# Antibody Fv substitutions against RHINO

Target, RHINO from the melanogaster subgroup: GSTKPFGVNRGLDLDKILHCYQMNDDLFMFVTWKGCSSIDAVHINDIKEAYPLQIIKYFESLRIIVPKGSGSGSGSGS

Starting Fv, with heavy (HC) and light (LC) chains each numbered sequentially: VH: DVQLQESGPGLVKPSQSLSLTCSVTGYSVTSITFWSWIRQFPGNKLEWMGYISSDGDQDFNPSLKSRFSITRDTSKNQFFLKLNSVTTEDTATYYCTRLEFIHGLTFFWGQGTSVTVSS VL: DIQLTQTTSSLSASLGDRVTISCRASQDVFFMLNWYQQKPDGTVKLLIYYTNQTSSGVPSRFTASGSGRDYSLAISNLEQEDIATYFCQQLVQFPATFGGGTKLEIK

Computed backbone of the complex, before any changes:
């Protein structure tokens, strides 16, 4: 493996969140960084304090299809 | 650089347990990542056997029918495979691996160790 | 489990040729498809991740593409060191699964 920094340890600004992957209880974001061509997988806990608005916008951009007559999924209390 | 080196017996008798060690250098087994075992059967088929996370959480390929476990020893920077009740169908080359994050979610592979299950 | 099929198990080509190795998934893998090279001595290295991104140190003659269920790896200007078996791999859902491999030989 490489000793090069990755993820937040690159010291670069977050560019885009491309995809989200869940592995058991761990949620990973596939991200790009400004000035870097590499795609990193970063745990959401590593970026949620620094980039909360970008994470929120990523999840807001997803299309959520709610089955007709179903109450499954996240809460409906708004 | 990170190095992964498998060690253990090359020959195991049917019905016994297979135990393998992965020795890790250049990276801590307590780092936030997933440590896993992948085996390659004769004929090239690859099977991801399961993982242990940095927090000790584990999950296994259902094909192993709870015969498989992973443990780690943080003081020796090692993690281990145990596979119970082996048969000749467990004959394979076994690789320890680390899930890398610098190139998306991809595997970094050890050198591989050949294991034959035979009487 | 998601099955990955590499219909060509063995491929023979000449130095300098261009070859293409195909991988078809049993369902959409959403670009989360990687390629590995296994040398004859058993060592395995990442070549391509996330459909078409090259790993560090991989020659530019290795390229890849795909979407949905259909992915391919291309190797141009074949060199002797390209003798290997090539595997596609997904990690869209547990467990990770691999294609059956395509063995490349230089004639």
């Amino acid at each position: 493996g490489s000793t090069k920094p990755f993820g937040v340890n690159r010291g670069l600004d977050l560019d885009k969140i491309l995809h989200c992957y869940q592995m058991n209880d761990d949620l990973f974001m596939f991200v790009t960084w400004k000035g870097c061509s590499s795609i990193d997988a970063v745990h959401i806990n590593d970026i949620k304090e620094a980039y909360p608005l970008q994470i929120i916008k990523y999840f807001e951009s997803l299309r959520i299809i709610v089955p007709k007559g179903s109450g499954s999924g996240s809460g409906s209390g708004s | 650089d990170v190095q992964l080196q498998e060690s253990g017996p090359g020959l195991v008798k049917p019905s016994q347990s297979l135990s393998l060690t992965c020795s890790v250098t250049g990276y801590s087994v307590t780092s936030i990542t997933f440590w896993s075992w992948i085996r390659q059967f004769p004929g090239n088929k690859l099977e991801w056997m399961g993982y242990i996370s940095s927090d000790g959480d584990q999950d296994f390929n259902p094909s192993l029918k709870s015969r498989f476990s992973i443990t780690r020893d943080t003081s020796k920077n090692q993690f281990f495979l145990k596979l119970n009740s082996v048969t000749t169908e467990d004959t394979a080359t076994y690789y320890c691996t680390r899930l890398e994050f610098i190139h998306g979610l991809t595997f970094f592979w050890g050198q591989g160790t050949s294991v034959t299950v035979s009487s | 489990d998601i099955q990955l099929t590499q219909t060509t198990s063995s491929l023979s080509a000449s130095l300098g040729d261009r070859v293409t190795i195909s991988c078809r998934a049993s369902q959409d893998v959403f670009f989360m498809l990687n390629w590995y090279q296994q040398k004859p001595d058993g060592t395995v290295k990442l070549l391509i991740y996330y459909t078409n991104q090259t790993s560090s140190g991989v020659p530019s003659r290795f390229t890849a593409s795909g979407s949905g269920r259909d992915y391919s790896l291309a190797i141009s200007n074949l060199e002797q060191e390209d003798i290997a078996t090539y595997f596609c791999q997904q990690l869209v859902q547990f467990p990770a699964t691999f294609g059956g491999g395509t063995k490349l030989e230089i004639k």

All structures and binding effects described here came from computational prediction, not from bench measurements.

## HC CDR3 and the surrounding aromatic residues

Trial 1 put isoleucine in place of HC Phe101, phenylalanine in place of HC Ile102 and tryptophan in place of LC Phe30. Predicted binding was reduced. In the parent (the best design so far), HC Phe101 packed against target Phe6, Phe28 and Ala41, while HC Ile102 met target Lys4 and Phe6. The variant could not be docked reliably, leaving its contacts unknown.

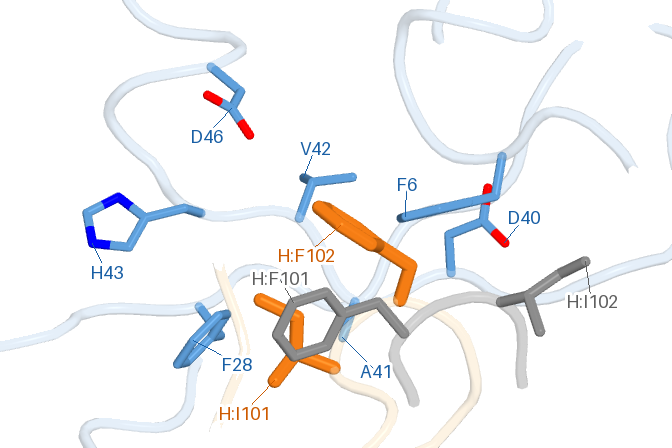
Isoleucine at HC 101 and phenylalanine at HC 102, overlaid on the parent's pose near target Phe6, Phe28 and Ala41, with old side chains gray, new ones orange and the target blue. Here and below, any dashes link polar atoms that lie close in one sampled model; the text follows the consensus of the predictions, so the two can differ.

Trial 2, with tyrosine in place of HC Phe34, threonine in place of HC Phe101 and isoleucine in place of HC Gly104, underperformed in silico. Both phenylalanines had rested on target Phe28, and the glycine had made a backbone hydrogen bond with target Ile39. No dependable pose emerged, but added hydroxyls may have suited this nonpolar patch poorly.

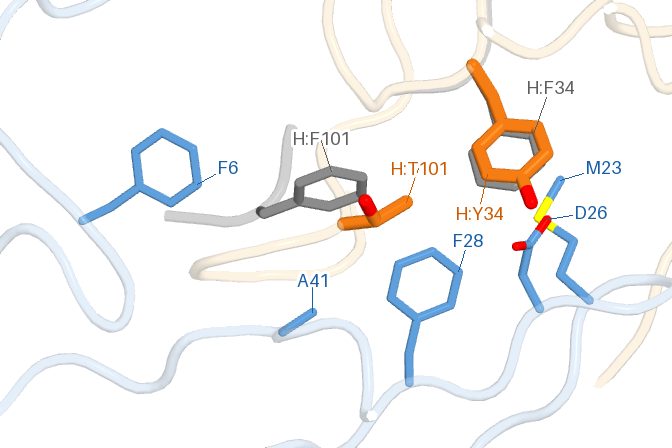
Threonine at HC 101 and tyrosine at HC 34, overlaid on the parent's pose beside target Phe6, Met23 and Phe28.

Trial 3 introduced leucine in place of HC Phe101, phenylalanine in place of HC Leu105 and arginine in place of LC Met32. Predicted binding was essentially unchanged, and the parent was retained. HC Leu105 had lain against target Tyr21, Phe28, Phe30 and Ala41, and LC Met32 against target His19, Tyr21 and Phe30. Both HC positions stayed hydrophobic, which may explain the tolerance, although the pose was uncertain.

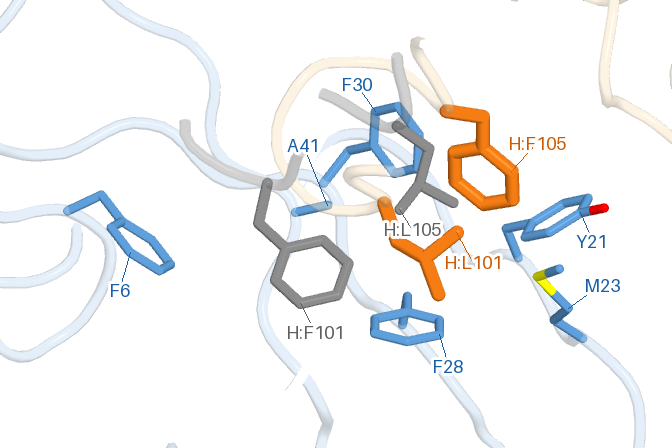
Leucine at HC 101 and phenylalanine at HC 105, overlaid on the parent's pose near target Tyr21, Phe28 and Phe30.

Trial 4 placed glutamate at HC Phe34 and arginine at both HC Tyr51 and LC Tyr50, and predicted affinity was lower. These rings had covered target Met23, Phe28, Phe30 and Ile39 between them. The new arrangement was unresolved, but charges probably replaced that packing badly, especially a glutamate near target Asp26.

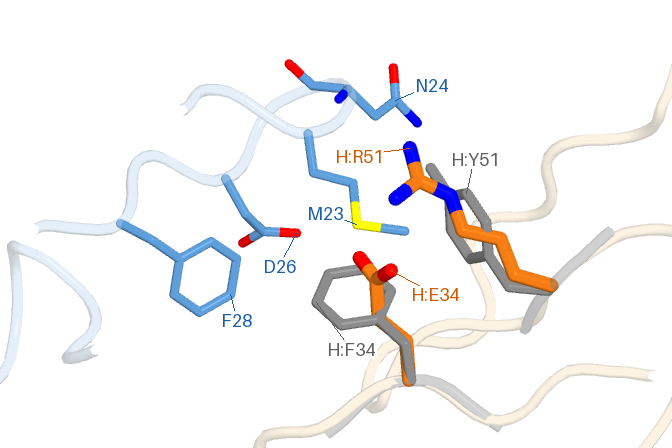
Glutamate at HC 34 and arginine at HC 51, overlaid on the parent's pose by target Met23, Asp26 and Phe28.

## HC CDR3 and the CDR1 loops

Trial 5 used glutamine in place of HC Ile32, arginine in place of HC Leu99 and threonine in place of HC Ile102. It outperformed the parent in silico and replaced it. HC Gln32 made no steady contact, HC Arg99 only grazed target Met23, which the leucine had packed against, and HC Thr102 kept target Phe6 but lost Lys4.

Elsewhere, LC Leu91 gained target Phe30 as LC Tyr50 left it, and LC Met32 left target Tyr21. HC Asp57 no longer sat close to target Asp25. Relief of that repulsion may have helped, but no single substitution could be credited.

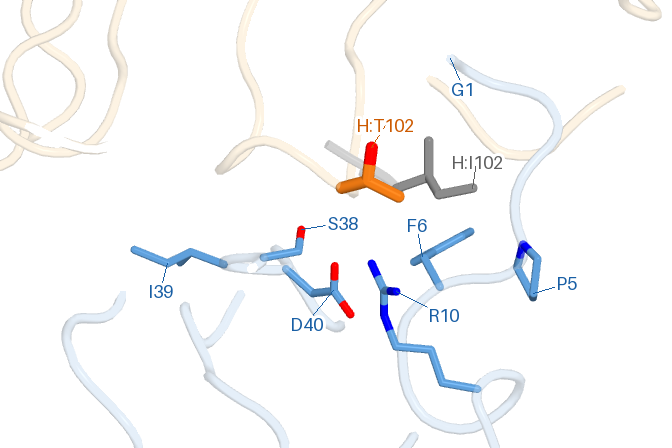
Threonine in place of HC Ile102, with target Phe6, Ser38 and Ile39.

In trial 6, aspartate in place of HC Glu100, tryptophan in place of HC Leu105 and threonine in place of LC Phe30 reduced predicted binding. Of the original residues, only the leucine had been closely engaged. Tryptophan may have been too bulky among target Tyr21, Phe28 and Phe30, though no trustworthy pose confirmed this.

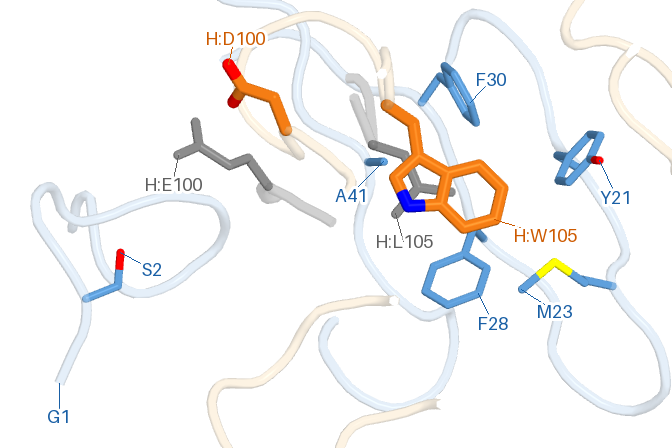
Tryptophan at HC 105 and aspartate at HC 100, with target Tyr21, Phe28 and Phe30.

Trial 7 combined asparagine in place of HC Asp59, isoleucine in place of HC Phe101 and lysine in place of LC Phe31. Predicted affinity was lower. HC Asp59 had packed on target Asn24 and HC Phe101 on the nonpolar patch, whereas LC Phe31 had no steady partner. With the variant's placement uncertain, the contacts did not explain the loss.

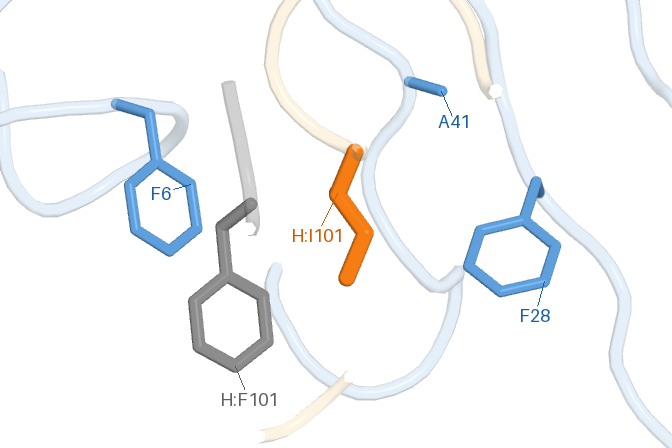
Isoleucine in place of HC Phe101, with target Phe6, Phe28 and Ala41.

Trial 8 put leucine in place of both HC Phe101 and LC Phe30, and glutamate in place of LC Val92. Predicted binding was sharply reduced, with no reliable pose. Both LC residues had only brushed target His19, the valine also Tyr21. Since leucine at HC 101 had been tolerated in trial 3, the LC substitutions were plausible suspects, though the backgrounds differed.

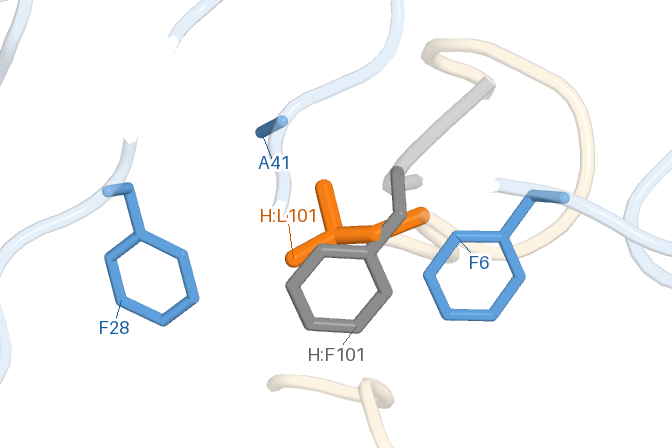
Leucine at HC 101, overlaid on the parent's pose beside target Phe6, Phe28 and Ala41.

## The CDR2 loops

Trial 9, with histidine in place of HC Tyr51, tyrosine in place of HC Asp59 and serine in place of LC Val92, underperformed by a wide margin in silico. HC Tyr51 had packed on target Met23 and hydrogen-bonded to Asn24, which HC Asp59 also touched. The shorter histidine perhaps could not do both jobs, but the binding geometry remained undetermined.

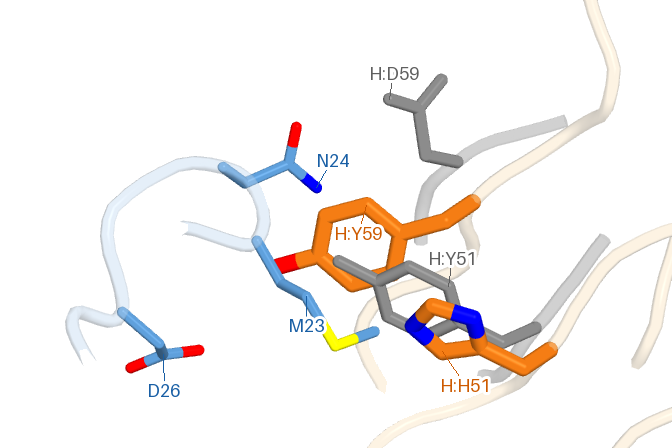
Tyrosine at HC 59 and histidine at HC 51, overlaid on the parent's pose near target Met23 and Asn24.

Trial 10 introduced serine in place of HC Tyr51, methionine in place of LC Tyr49 and tryptophan in place of LC Tyr50. Predicted affinity was much lower. Both LC tyrosines had packed on target Ile39, and LC Tyr49, a framework residue, had hydrogen-bonded to its backbone. Docking was inconclusive, but methionine lacks that hydroxyl, and serine offers little surface for target Met23.

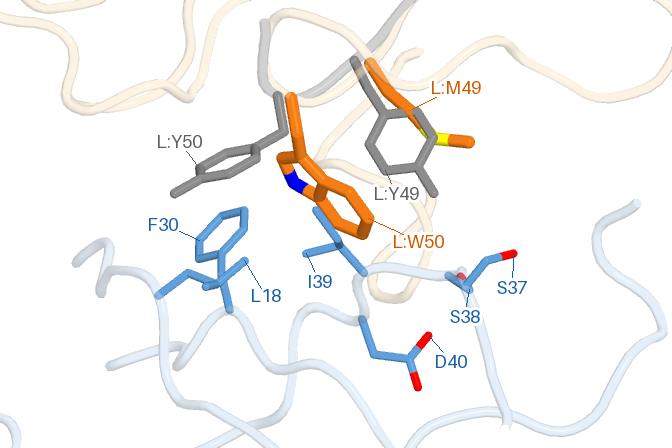
Tryptophan at LC 50 and methionine at LC 49, overlaid on the parent's pose by target Leu18, Phe30 and Ile39.

Trial 11 again used serine in place of HC Tyr51, with glutamine in place of HC Arg98 and leucine in place of LC Tyr50. Predicted binding was greatly reduced. HC Arg98 had no steady contact, while LC Tyr50 had spanned target Leu18 and Ile39. No convincing pose was found, though the repeated losses suggested that one or both tyrosines mattered.

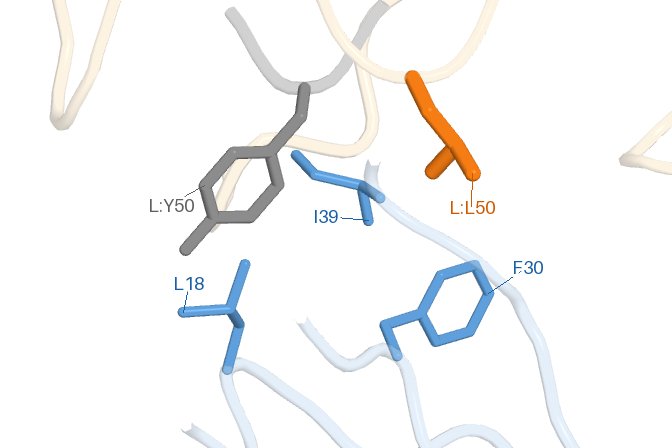
Leucine in place of LC Tyr50, with target Leu18, Phe30 and Ile39.

With serine in place of HC Asp57, threonine in place of HC Gln58 and isoleucine in place of LC Val29, trial 12 improved predicted binding and became the parent. None of the new residues touched the target steadily, and the glutamine's faint contact with target Asn24 disappeared. LC Phe94 gained packing on target Tyr21. The benefit was presumably indirect, perhaps from altered loop shape or less negative charge near target Asp25 and Asp26.

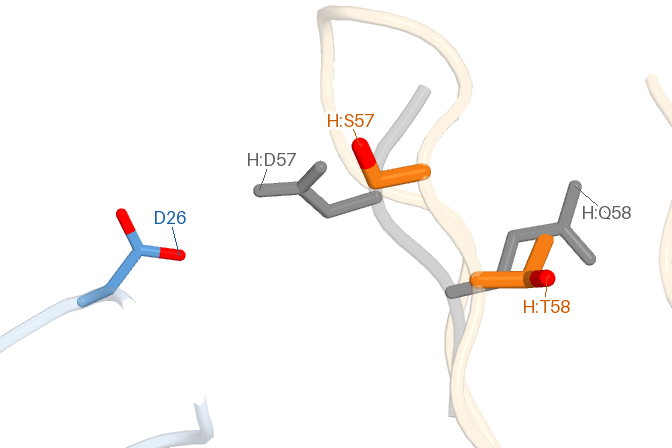
Threonine at HC 58 and serine at HC 57, with target Asp26.

## The CDR3 loops and their neighbors

Trial 13 carried glutamate in place of HC Asp59, proline in place of HC Thr102, threonine in place of HC Leu105 and arginine in place of LC Tyr50. Predicted affinity was far lower, and the pose was unsettled. HC Asp59 had hydrogen-bonded to target Asn24, and the HC Thr102 backbone to target Ser38. Proline may have distorted the loop, while threonine and arginine probably weakened the packing on target Phe30 and Ile39.

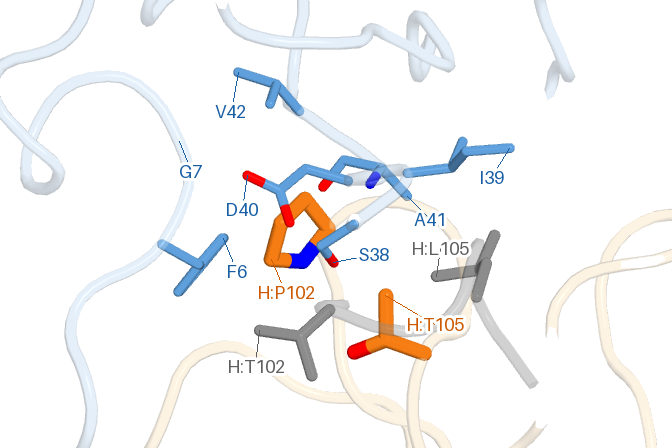
Proline at HC 102 and threonine at HC 105, overlaid on the parent's pose near target Phe6, Ser38 and Ala41.

Trial 14 put valine in place of both HC Asp59 and LC Leu91, and leucine in place of HC Phe101. It strongly underperformed in silico, without a credible pose. Valine's side chain could not reproduce the aspartate's hydrogen bond to target Asn24, and may have been too short to reach target Tyr21 and Phe30 from LC 91.

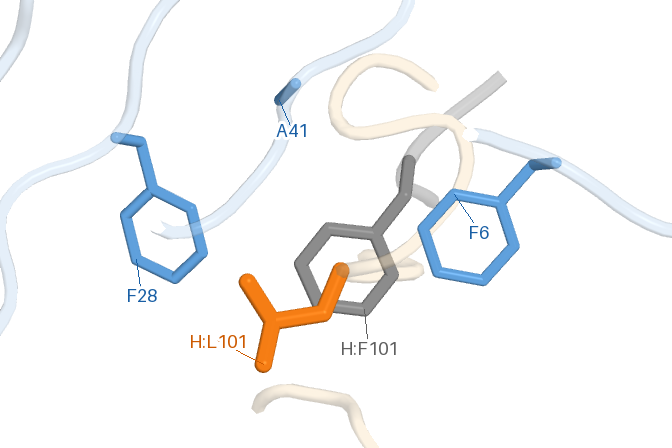
Leucine at HC 101, overlaid on the parent's pose with target Phe6, Phe28 and Ala41.

Trial 15 brought isoleucine in place of HC Phe101, leucine in place of HC Gly104, tryptophan in place of LC Met32 and glutamate in place of LC Phe94. Predicted affinity was higher, and this variant became the parent.

The pose shifted. HC Ile101 kept its packing on target Phe28 and Ala41 but lost Phe6 and the backbone bond to Ala41. HC Leu104 exchanged the glycine's backbone bond for packing on target Phe30, Ile39, Asp40 and Ala41. LC Trp32 added target Leu18 to His19 and Phe30. LC Glu94 retained packing on target Tyr21 and Met23 and hydrogen-bonded to Tyr21, as HC Arg99 now did too. HC Tyr51 switched to the backbone of target Asn24, while HC Asp59 and HC Thr102 lost their hydrogen bonds.

Broader nonpolar coverage and new bonds to target Tyr21 plausibly outweighed the losses. Isoleucine at HC 101 had also appeared in trials 1 and 7, so its value seemed to depend on its companions.

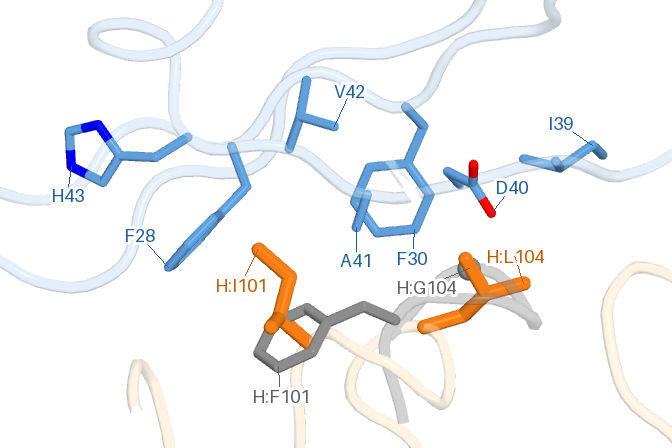
Isoleucine at HC 101 and leucine at HC 104, with target Phe28, Phe30, Ile39 and Ala41.

Trial 16, with asparagine in place of HC Asp59, aspartate in place of HC Phe107 and methionine in place of LC Leu91, reduced predicted binding. LC Met91 kept a backbone bond to target His19 but lost the leucine's packing on Tyr21 and Phe30. HC Leu104 slipped off target Ile39 and Asp40, and HC Leu105 off Tyr21, while HC 107 remained out of contact. Closer contact between HC Asn59 and target Asn24, and new HC CDR3 hydrogen bonds to the target backbone, apparently did not compensate.

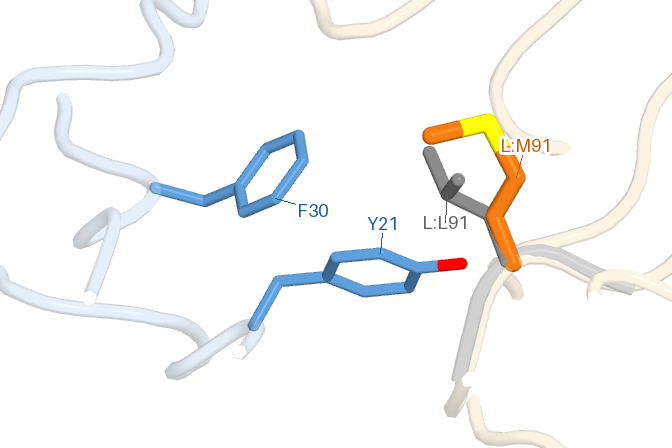
Methionine in place of LC Leu91, with target Tyr21 and Phe30.

## The interface as a whole

The best design was that of trial 15, which also carried the substitutions of trials 5 and 12. Its predicted binding was much improved over the start, and its interface was modelled with moderate confidence.

Final sequence: VH: DVQLQESGPGLVKPSQSLSLTCSVTGYSVTSQTFWSWIRQFPGNKLEWMGYISSDGSTDFNPSLKSRFSITRDTSKNQFFLKLNSVTTEDTATYYCTRREITHLLTFFWGQGTSVTVSS VL: DIQLTQTTSSLSASLGDRVTISCRASQDIFFWLNWYQQKPDGTVKLLIYYTNQTSSGVPSRFTASGSGRDYSLAISNLEQEDIATYFCQQLVQEPATFGGGTKLEIK

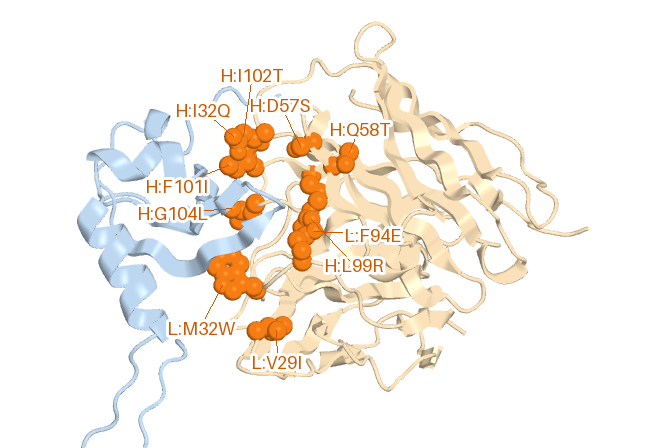
The final complex, with the target pale blue, the binder pale orange and side chains that differ from the start as orange spheres.

The predictions favored hydrophobic coverage of the target's strand face, around Tyr21, Met23, Phe28, Phe30 and Ala41, and of nearby Ile39. Aliphatic side chains at HC 101, HC 104, HC 105 and LC 91 supplied much of it, flanked by aromatics at HC 34, LC 32 and LC 50. Polar groups suited specific partners: arginine at HC 99 and glutamate at LC 94 for target Tyr21, and tyrosine at HC 51 for the target Asn24 backbone.

Because substitutions always came in groups, the cautions were tentative. The predictions disfavored replacing HC Tyr51, LC Tyr50 or LC Leu91, putting very bulky or polar residues at HC 105, and placing acidic side chains near target Asp25 and Asp26.